# Mutations in a nanobody designed against Cts2N

The target was Cts2N, a type VI secretion system protein from Enterobacteriaceae.

Target sequence: MIETVPDANDNAPVAVDIVAVSDSALTPTVQALTAAQWFNAKSQLLRDAPDGLRVWSLELVPGSRFVANENPLLGAQAEAILLFARYRSEGEHRLRLDNDNALHLLLMTDEAVLAP

Starting nanobody, numbered sequentially along the chain: QVQLQESGGGLVQPGGSLRLSCTASESFRRIVIMGWYRQISGKERELVARIRIYFGETDYSDSVKGRFTITRDNTKNTVYLQMNSLKRGDTAVYYCNAWVARGSKLEEIWGQGTQVTVSS

This is the structural model for those sequences.
């Protein structure tokens, strides 16, 4: 579930990419990126590693609740799962996710946060 | 660091009312959930009421439902607990609690507690 607060991202939609990294050699590179760097480099990285990365892309509207009936990445054999949230504010805007748990994400005013 | 300042506890007769206040030292933009827990002497701390700061949803323990009301004032960074129809079993130390965003993770913080005593 993804909850987006009413004043998130200066009242603009938040692009969210959930990235499953299958190639352990790529994990240090992807894990070091900020969200801004990820979204800028995304097309090139996917071309360079067509079998090493899978991406689920979402766009979240302020004030919304999103519940997916299925997670297209849930069955993947991933070394790491990372989330990048495209905020206008400064920050890394990157989260490391657990493969085994249901995602409960809060898109707050200026940052993405994992909910308890 | 976010700090929580509680007030409003005291001594009251059964059937009486009290209003607790908890003010956060920082803007509610970083606070996700605020609420009240209580510790009755000899028991573990238990949820009383909580409110989701952004969405306004409230949750109450069954023992206080219909008697206690949690509200927020985002302009004062404050939550209130209105406690009506108090019973002797409501005697406890009441703790303000908040979940605060620190980067990508939530941090739980606690107030110092305020004593509520319901006695005739």

All structures and binding effects described here came from computation, and none was measured.

## Step 1: F55I

The F55I variant was predicted to bind less tightly than the parent sequence, at this point the starting nanobody. F55, in the binder's CDR2, had packed against target E3 on the N-terminal strand. With isoleucine, no reliable complex emerged. A flat aromatic ring may have covered this surface better than a shorter, branched side chain could.

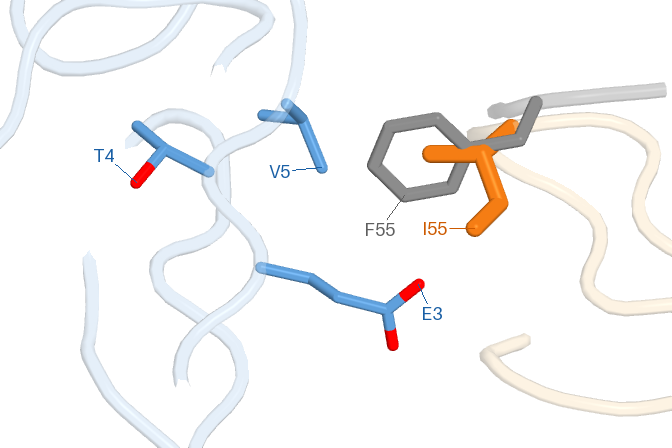
F55I beside target E3, T4 and V5, with the old side chain gray, the new one orange and target residues blue. These views use one predicted model apiece and draw its polar contacts as dashes; some don't hold up in repeat predictions, and the text doesn't count them.

## Step 2: R52D

Set against the parent sequence, R52D was indistinguishable in computed binding. The CDR2 arginine had formed a salt bridge with target E3 while lying near the like-charged target R65. Aspartate lost the bridge and put a negative charge near E3, but removed the clash with R65. These effects may have roughly cancelled. The parent kept R52.

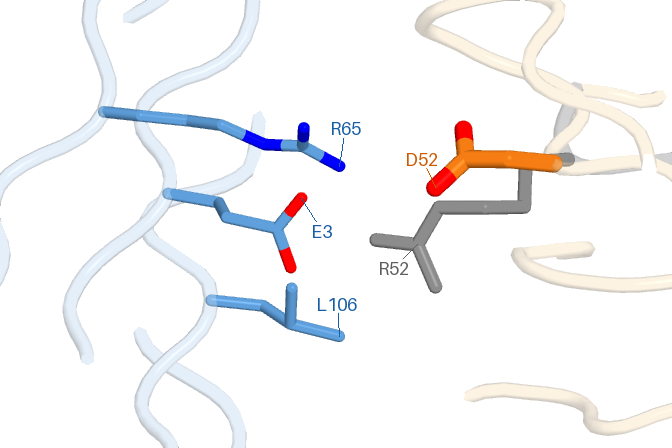
R52D with target E3, R65 and L106.

## Step 3: R30G+V32L+F55L+K105R

Predicted affinity decreased following R30G+V32L+F55L+K105R. In the parent, V32 of CDR1 had packed on target L106 and M108, and F55 on target E3, whereas binder R30 and K105 only grazed target M108 and V113, respectively. The variant could not be placed with confidence. Reshaping two packing residues was a plausible cause, though no single mutation could be blamed.

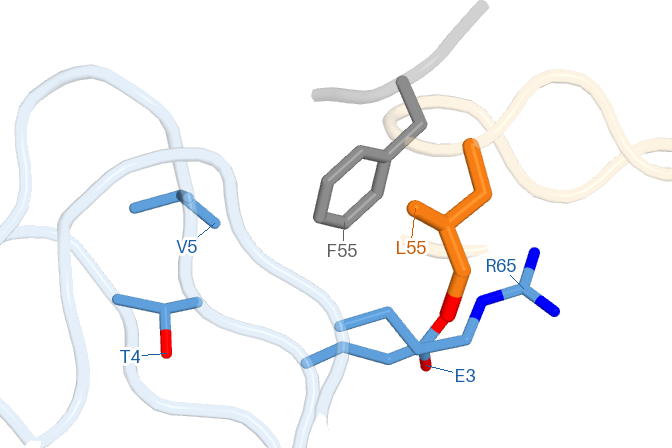
F55L with target E3, T4, V5 and R65.

## Step 4: R29L+Y54D+F55Y+S104D

With R29L+Y54D+F55Y+S104D, recognition of the target was expected to deteriorate. Binder Y54 had lain against target V5, P6 and M108, next to the contact of F55 with target E3. In CDR3, S104 had made a backbone-to-backbone hydrogen bond with target L114, while R29 of CDR1 skimmed the target's M108–D110 loop. No dependable binding mode remained. Aspartate at 54 was perhaps ill suited to its nonpolar neighbors, but it was not tested alone.

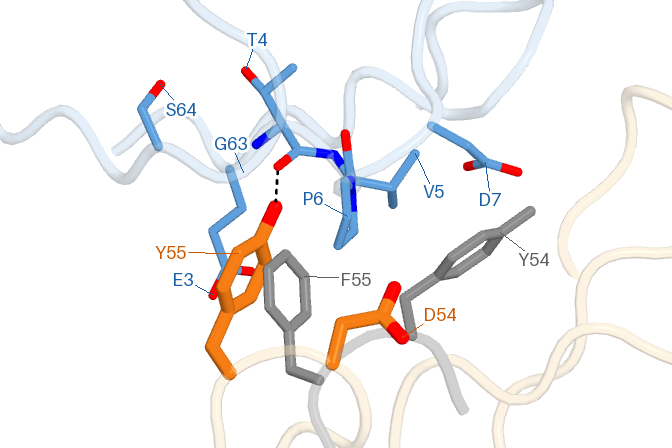
F55Y and Y54D with target E3 through D7, G63 and S64.

## Step 5: K105I

The computed effect of K105I on binding was neutral. Lysine at this CDR3 position had made only glancing contact with target V113, and isoleucine did the same. Added hydrophobicity apparently offered little where the side chain was hardly engaged. The mutation was not retained.

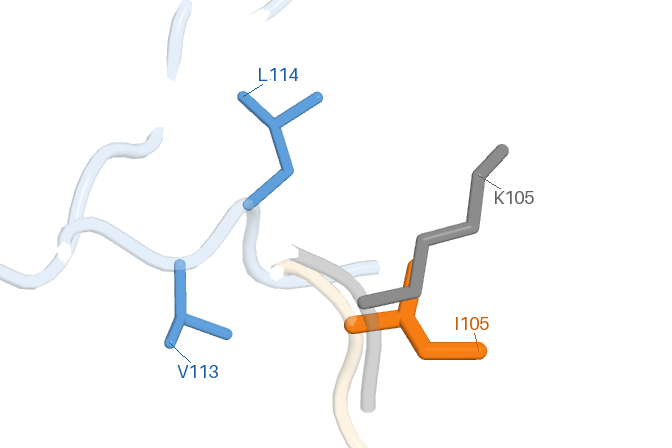
K105I with target V113 and L114.

## Step 6: R52F+G103R

R52F+G103R, when placed in the parent sequence, shifted predicted binding unfavorably. Phenylalanine could not reproduce the salt bridge from binder R52 to target E3, and arginine added bulk where G103 of CDR3 had brushed target E111 and V113. The modelled complex was uncertain. Since R52D had given up the same bridge without evident cost, that loss alone seemed an insufficient explanation.

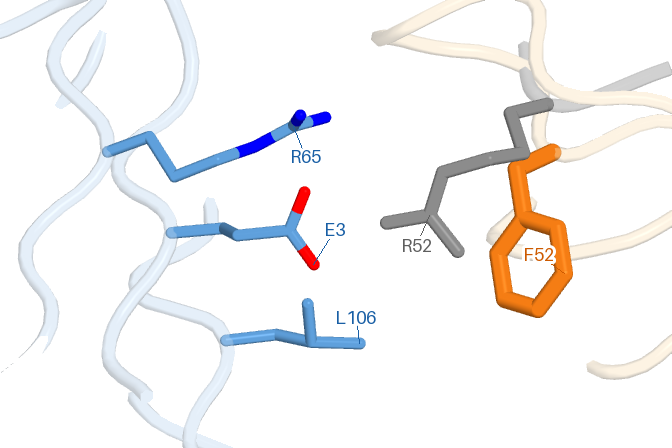
R52F with target E3, R65 and L106.

## Step 7: R52Y+Y54K+K105P+L106Y

The R52Y+Y54K+K105P+L106Y variant was expected to bind more weakly than the parent sequence. It altered the CDR2 residues facing target E3, V5, P6 and M108. It also enlarged binder L106, which had packed on target V113, A115 and P116, and put a backbone-restricting proline at the lightly engaged position 105. With both loops changed and no trustworthy pose, the contributions could not be separated.

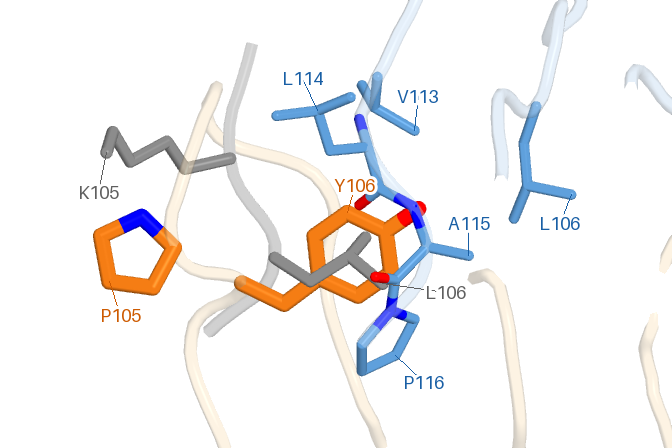
L106Y and K105P with target L106 and V113 through P116.

## Step 8: Y54H+G103D

Compared with the parent sequence, Y54H+G103D showed superior predicted binding. The smaller histidine kept the packing on target V5 but gave up that on P6 and M108. Binder D103 only grazed target E111, yet its neighbor S104 gained a backbone hydrogen bond to that residue. In this model, binder R29 also formed a salt bridge with target D110, and F55 lay across target E3, T4 and V5.

Replacing a flexible glycine may have settled CDR3 against the target loop, or histidine may have let the binder seat differently. Neither mutation could claim the gain alone, and both entered the new parent sequence.

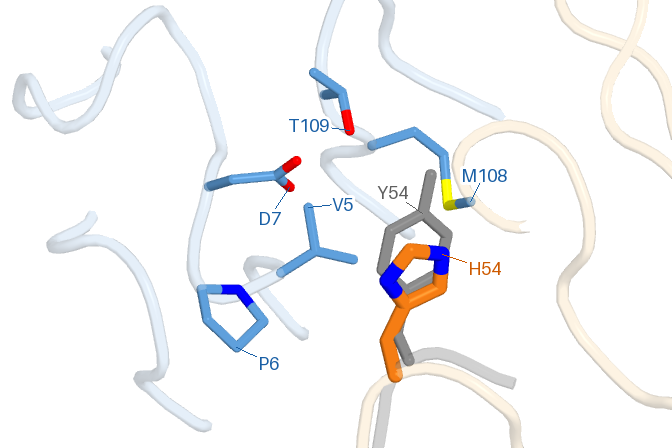
Y54H with target V5, P6, D7, M108 and T109.

## Step 9: R29S+R30K+F55L+S104G

Modelled affinity fell sharply following R29S+R30K+F55L+S104G, and no credible complex was obtained. Serine could not maintain the salt bridge from binder R29 to target D110, and leucine removed the ring that had covered target E3 through V5. Binder R30 had been peripheral, while S104 had made the backbone hydrogen bond to target E111. Several contacts were thus at risk together, and their shares in the loss were unresolved.

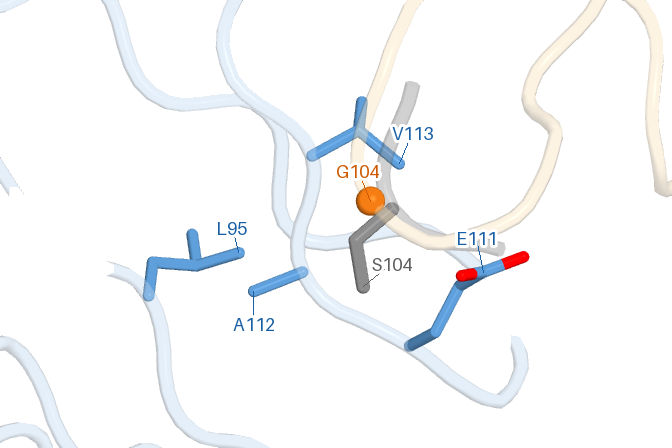
S104G with target L95, E111, A112 and V113.

## Step 10: I31R+R52K+D103T+S104F

With I31R+R52K+D103T+S104F, recognition was predicted to deteriorate severely. Binder I31 had lightly touched target M108, R52 had paired with target E3, and D103 and S104 had faced target E111. The variant's position on the target was left undefined. Lysine preserved the charge at 52, whereas phenylalanine at 104 may have crowded the close approach needed for a backbone hydrogen bond, although this was not isolated.

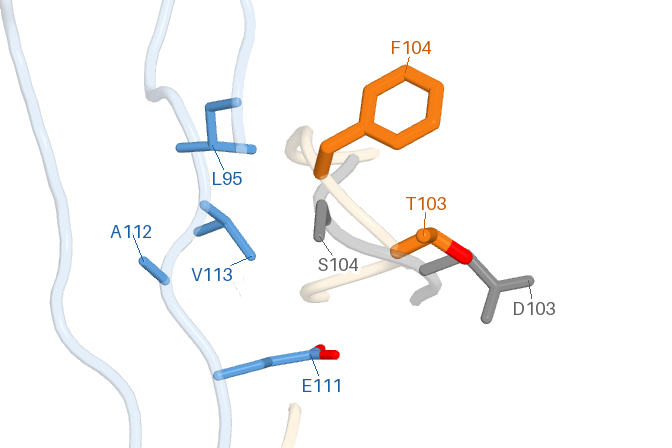
S104F and D103T with target L95, E111, A112 and V113.

## Step 11: D103W+L106F

The predicted effect of D103W+L106F was a large reduction in binding. Binder D103 had sat at the edge of target E111, and binder L106 had packed on target V113 and A115. With large aromatic groups at both positions, no convincing pose was found. This stretch of the target may have offered too little room for one or both rings.

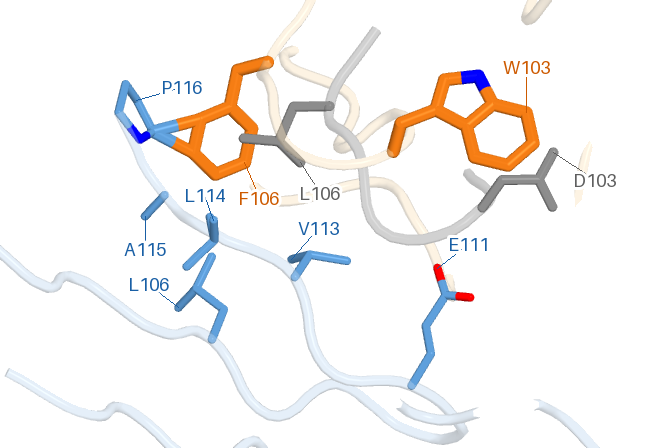
L106F and D103W with target L106, E111 and V113 through P116.

## Step 12: V32P

Introduced into the parent sequence, V32P moved computed binding in an unfavorable direction. Proline still packed on target L106 and M108, as valine had. Binder W99 and A101 even gained packing on target P116 and M108, respectively, while F55 lost its contact with target V5. These exchanges did not clearly explain the decline. Proline's constrained backbone and missing amide hydrogen may have suited CDR1 poorly.

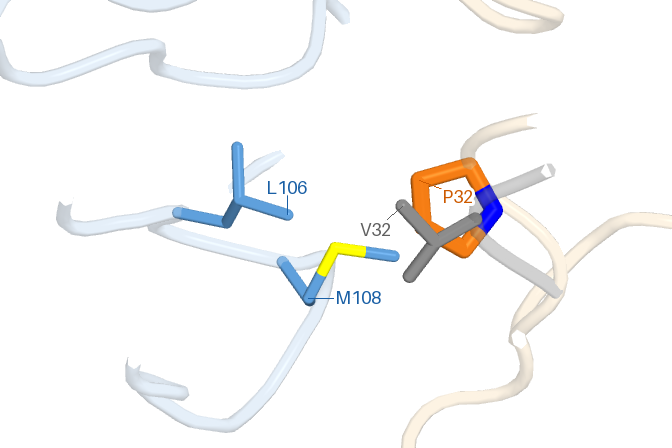
V32P with target L106 and M108.

## Step 13: R102P+D103N

The R102P+D103N variant was predicted to bind far less tightly than the parent sequence. Both original CDR3 residues had only skimmed target E111, so their direct contacts did not account for so large a loss, or for the lack of a reliable pose. Proline may have distorted the loop leading to the hydrogen bond at 104, though removal of the charges could also have mattered.

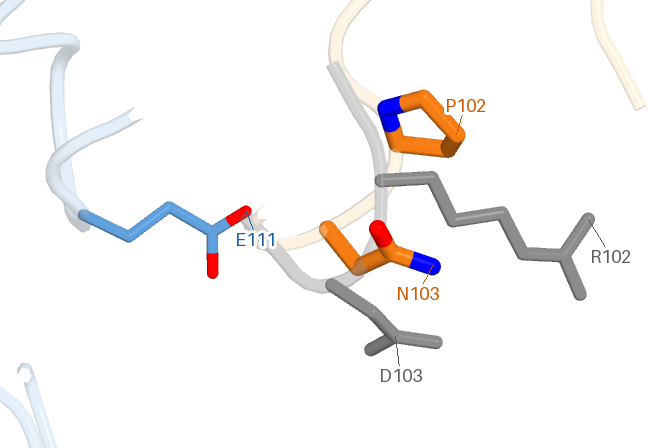
D103N and R102P with target E111.

## Step 14: R29D+H54Y+F55L+S104G

Against the parent sequence, R29D+H54Y+F55L+S104G was markedly inferior in predicted binding. The charge reversal at binder position 29 replaced the partner of target D110 with a group likely to repel it. The other mutations altered the residues contacting target E3 through V5 and E111, and no arrangement could be modelled confidently. As in step 9, R29 and F55 had been lost together, which cast suspicion on them without isolating either.

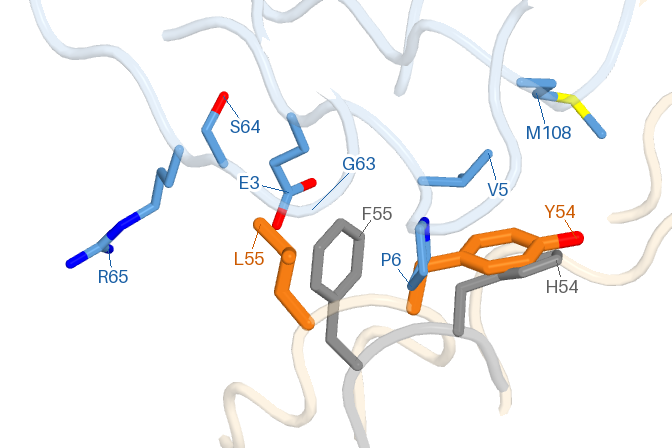
F55L and H54Y with target E3, V5, P6, G63, S64, R65 and M108.

## Step 15: R29S+H54F+E57D+D103R

Computed affinity declined following R29S+H54F+E57D+D103R. Binder S29 lost the salt bridge to target D110 and merely brushed M108 and T109. F54 packed on target V5, P6 and M108, much as tyrosine once had, D57 preserved the salt bridge from E57 to target R65, and R103 remained marginal to target E111. Binder F55 traded target V5 for R65, and A101 gained packing on target M108. The extra packing may have failed to offset the lost ion pair.

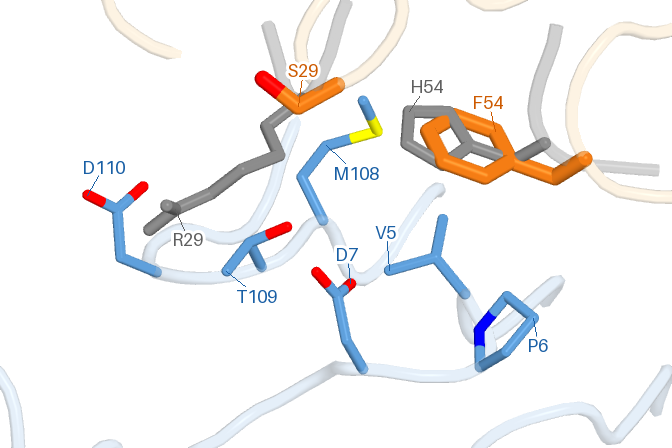
H54F and R29S with target V5, P6, D7, M108, T109 and D110.

## Step 16: S104G

With S104G, recognition of the target was expected to improve. Glycine kept the backbone hydrogen bond to target E111 and added a backbone-to-backbone bond with target L114, while binder R29 gained packing on target T109. Lacking a side chain, glycine probably let CDR3 fit more closely against the target. This suggested that the losses in steps 9 and 14 had come from the accompanying mutations. S104G joined the parent sequence.

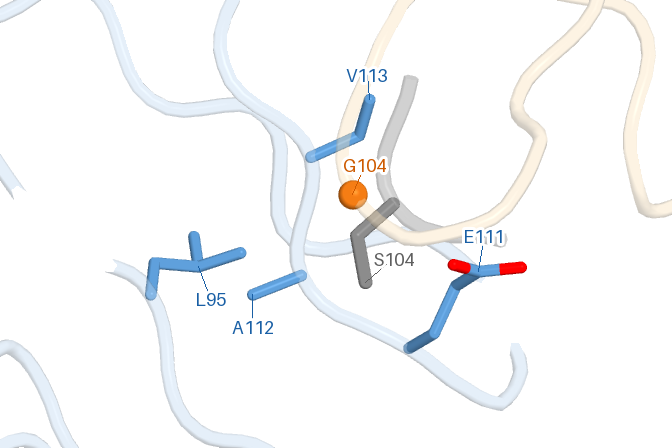
S104G with target L95, E111, A112 and V113.

## Step 17: V32I+R102V+K105E+L106V

The modelled effect of V32I+R102V+K105E+L106V was an improvement in binding. Binder I32 retained the packing on target L106 and M108 and extended it to P116. The smaller binder V106 kept target V113 and exchanged A115 for P116. Binder W99 also reached target P116, and A101 gained packing on target E111, although G104 lost its bond to target L114.

Binder V102 and E105, like their predecessors, hardly touched the target. Better nonpolar packing around target P116 was therefore a reasonable inference, but the credit belonged to the set, and all four mutations were kept.

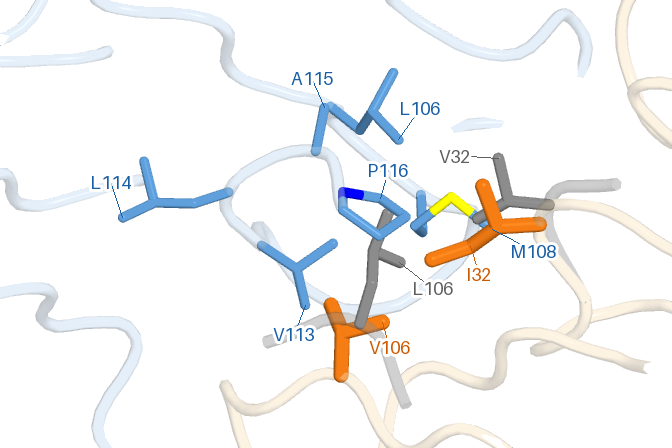
L106V and V32I with target L106, M108 and V113 through P116.

## What the predictions favored against Cts2N

The best design carried V32I+Y54H+R102V+G103D+S104G+K105E+L106V. Its interface was modelled with confidence, and its predicted binding was far better than that of the starting nanobody.

Final sequence: QVQLQESGGGLVQPGGSLRLSCTASESFRRIIIMGWYRQISGKERELVARIRIHFGETDYSDSVKGRFTITRDNTKNTVYLQMNSLKRGDTAVYYCNAWVAVDGEVEEIWGQGTQVTVSS

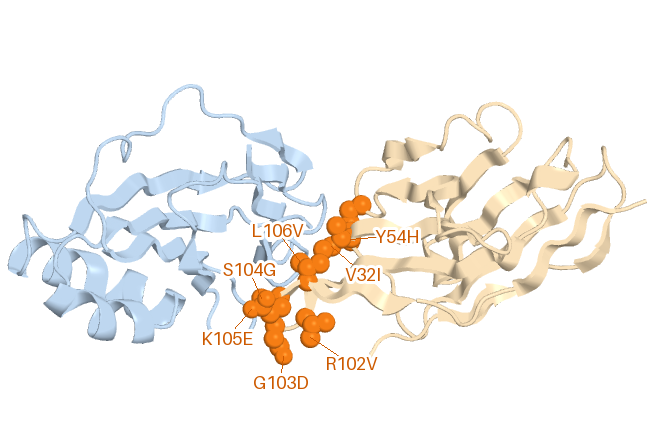
The final complex, with the target pale blue, the binder pale orange and side chains that differ from the start as orange spheres.

On the target's nonpolar patch of L106, M108, V113 and P116, the predictions favored moderately sized aliphatic side chains at binder positions 32 and 106, supported by W99 and A101. At the target's N-terminus, they favored phenylalanine at binder position 55 across E3 through V5, with histidine at 54 beside V5.

The target's acidic loop was best matched by binder R29 against D110 and by backbone hydrogen bonds from binder D103 and G104 to E111. Glycine at 104 was the only mutation to improve predicted binding on its own. Binder R52 paired with target E3, although aspartate did about as well there, and position 105 accepted varied chemistry.

The predictions argued most directly against isoleucine at binder position 55 and proline at 32. Less certainly, because these mutations came only in combinations, they disfavored losing R29, other replacements of F55, proline in CDR3, and bulky aromatic side chains at binder positions 103, 104 and 106.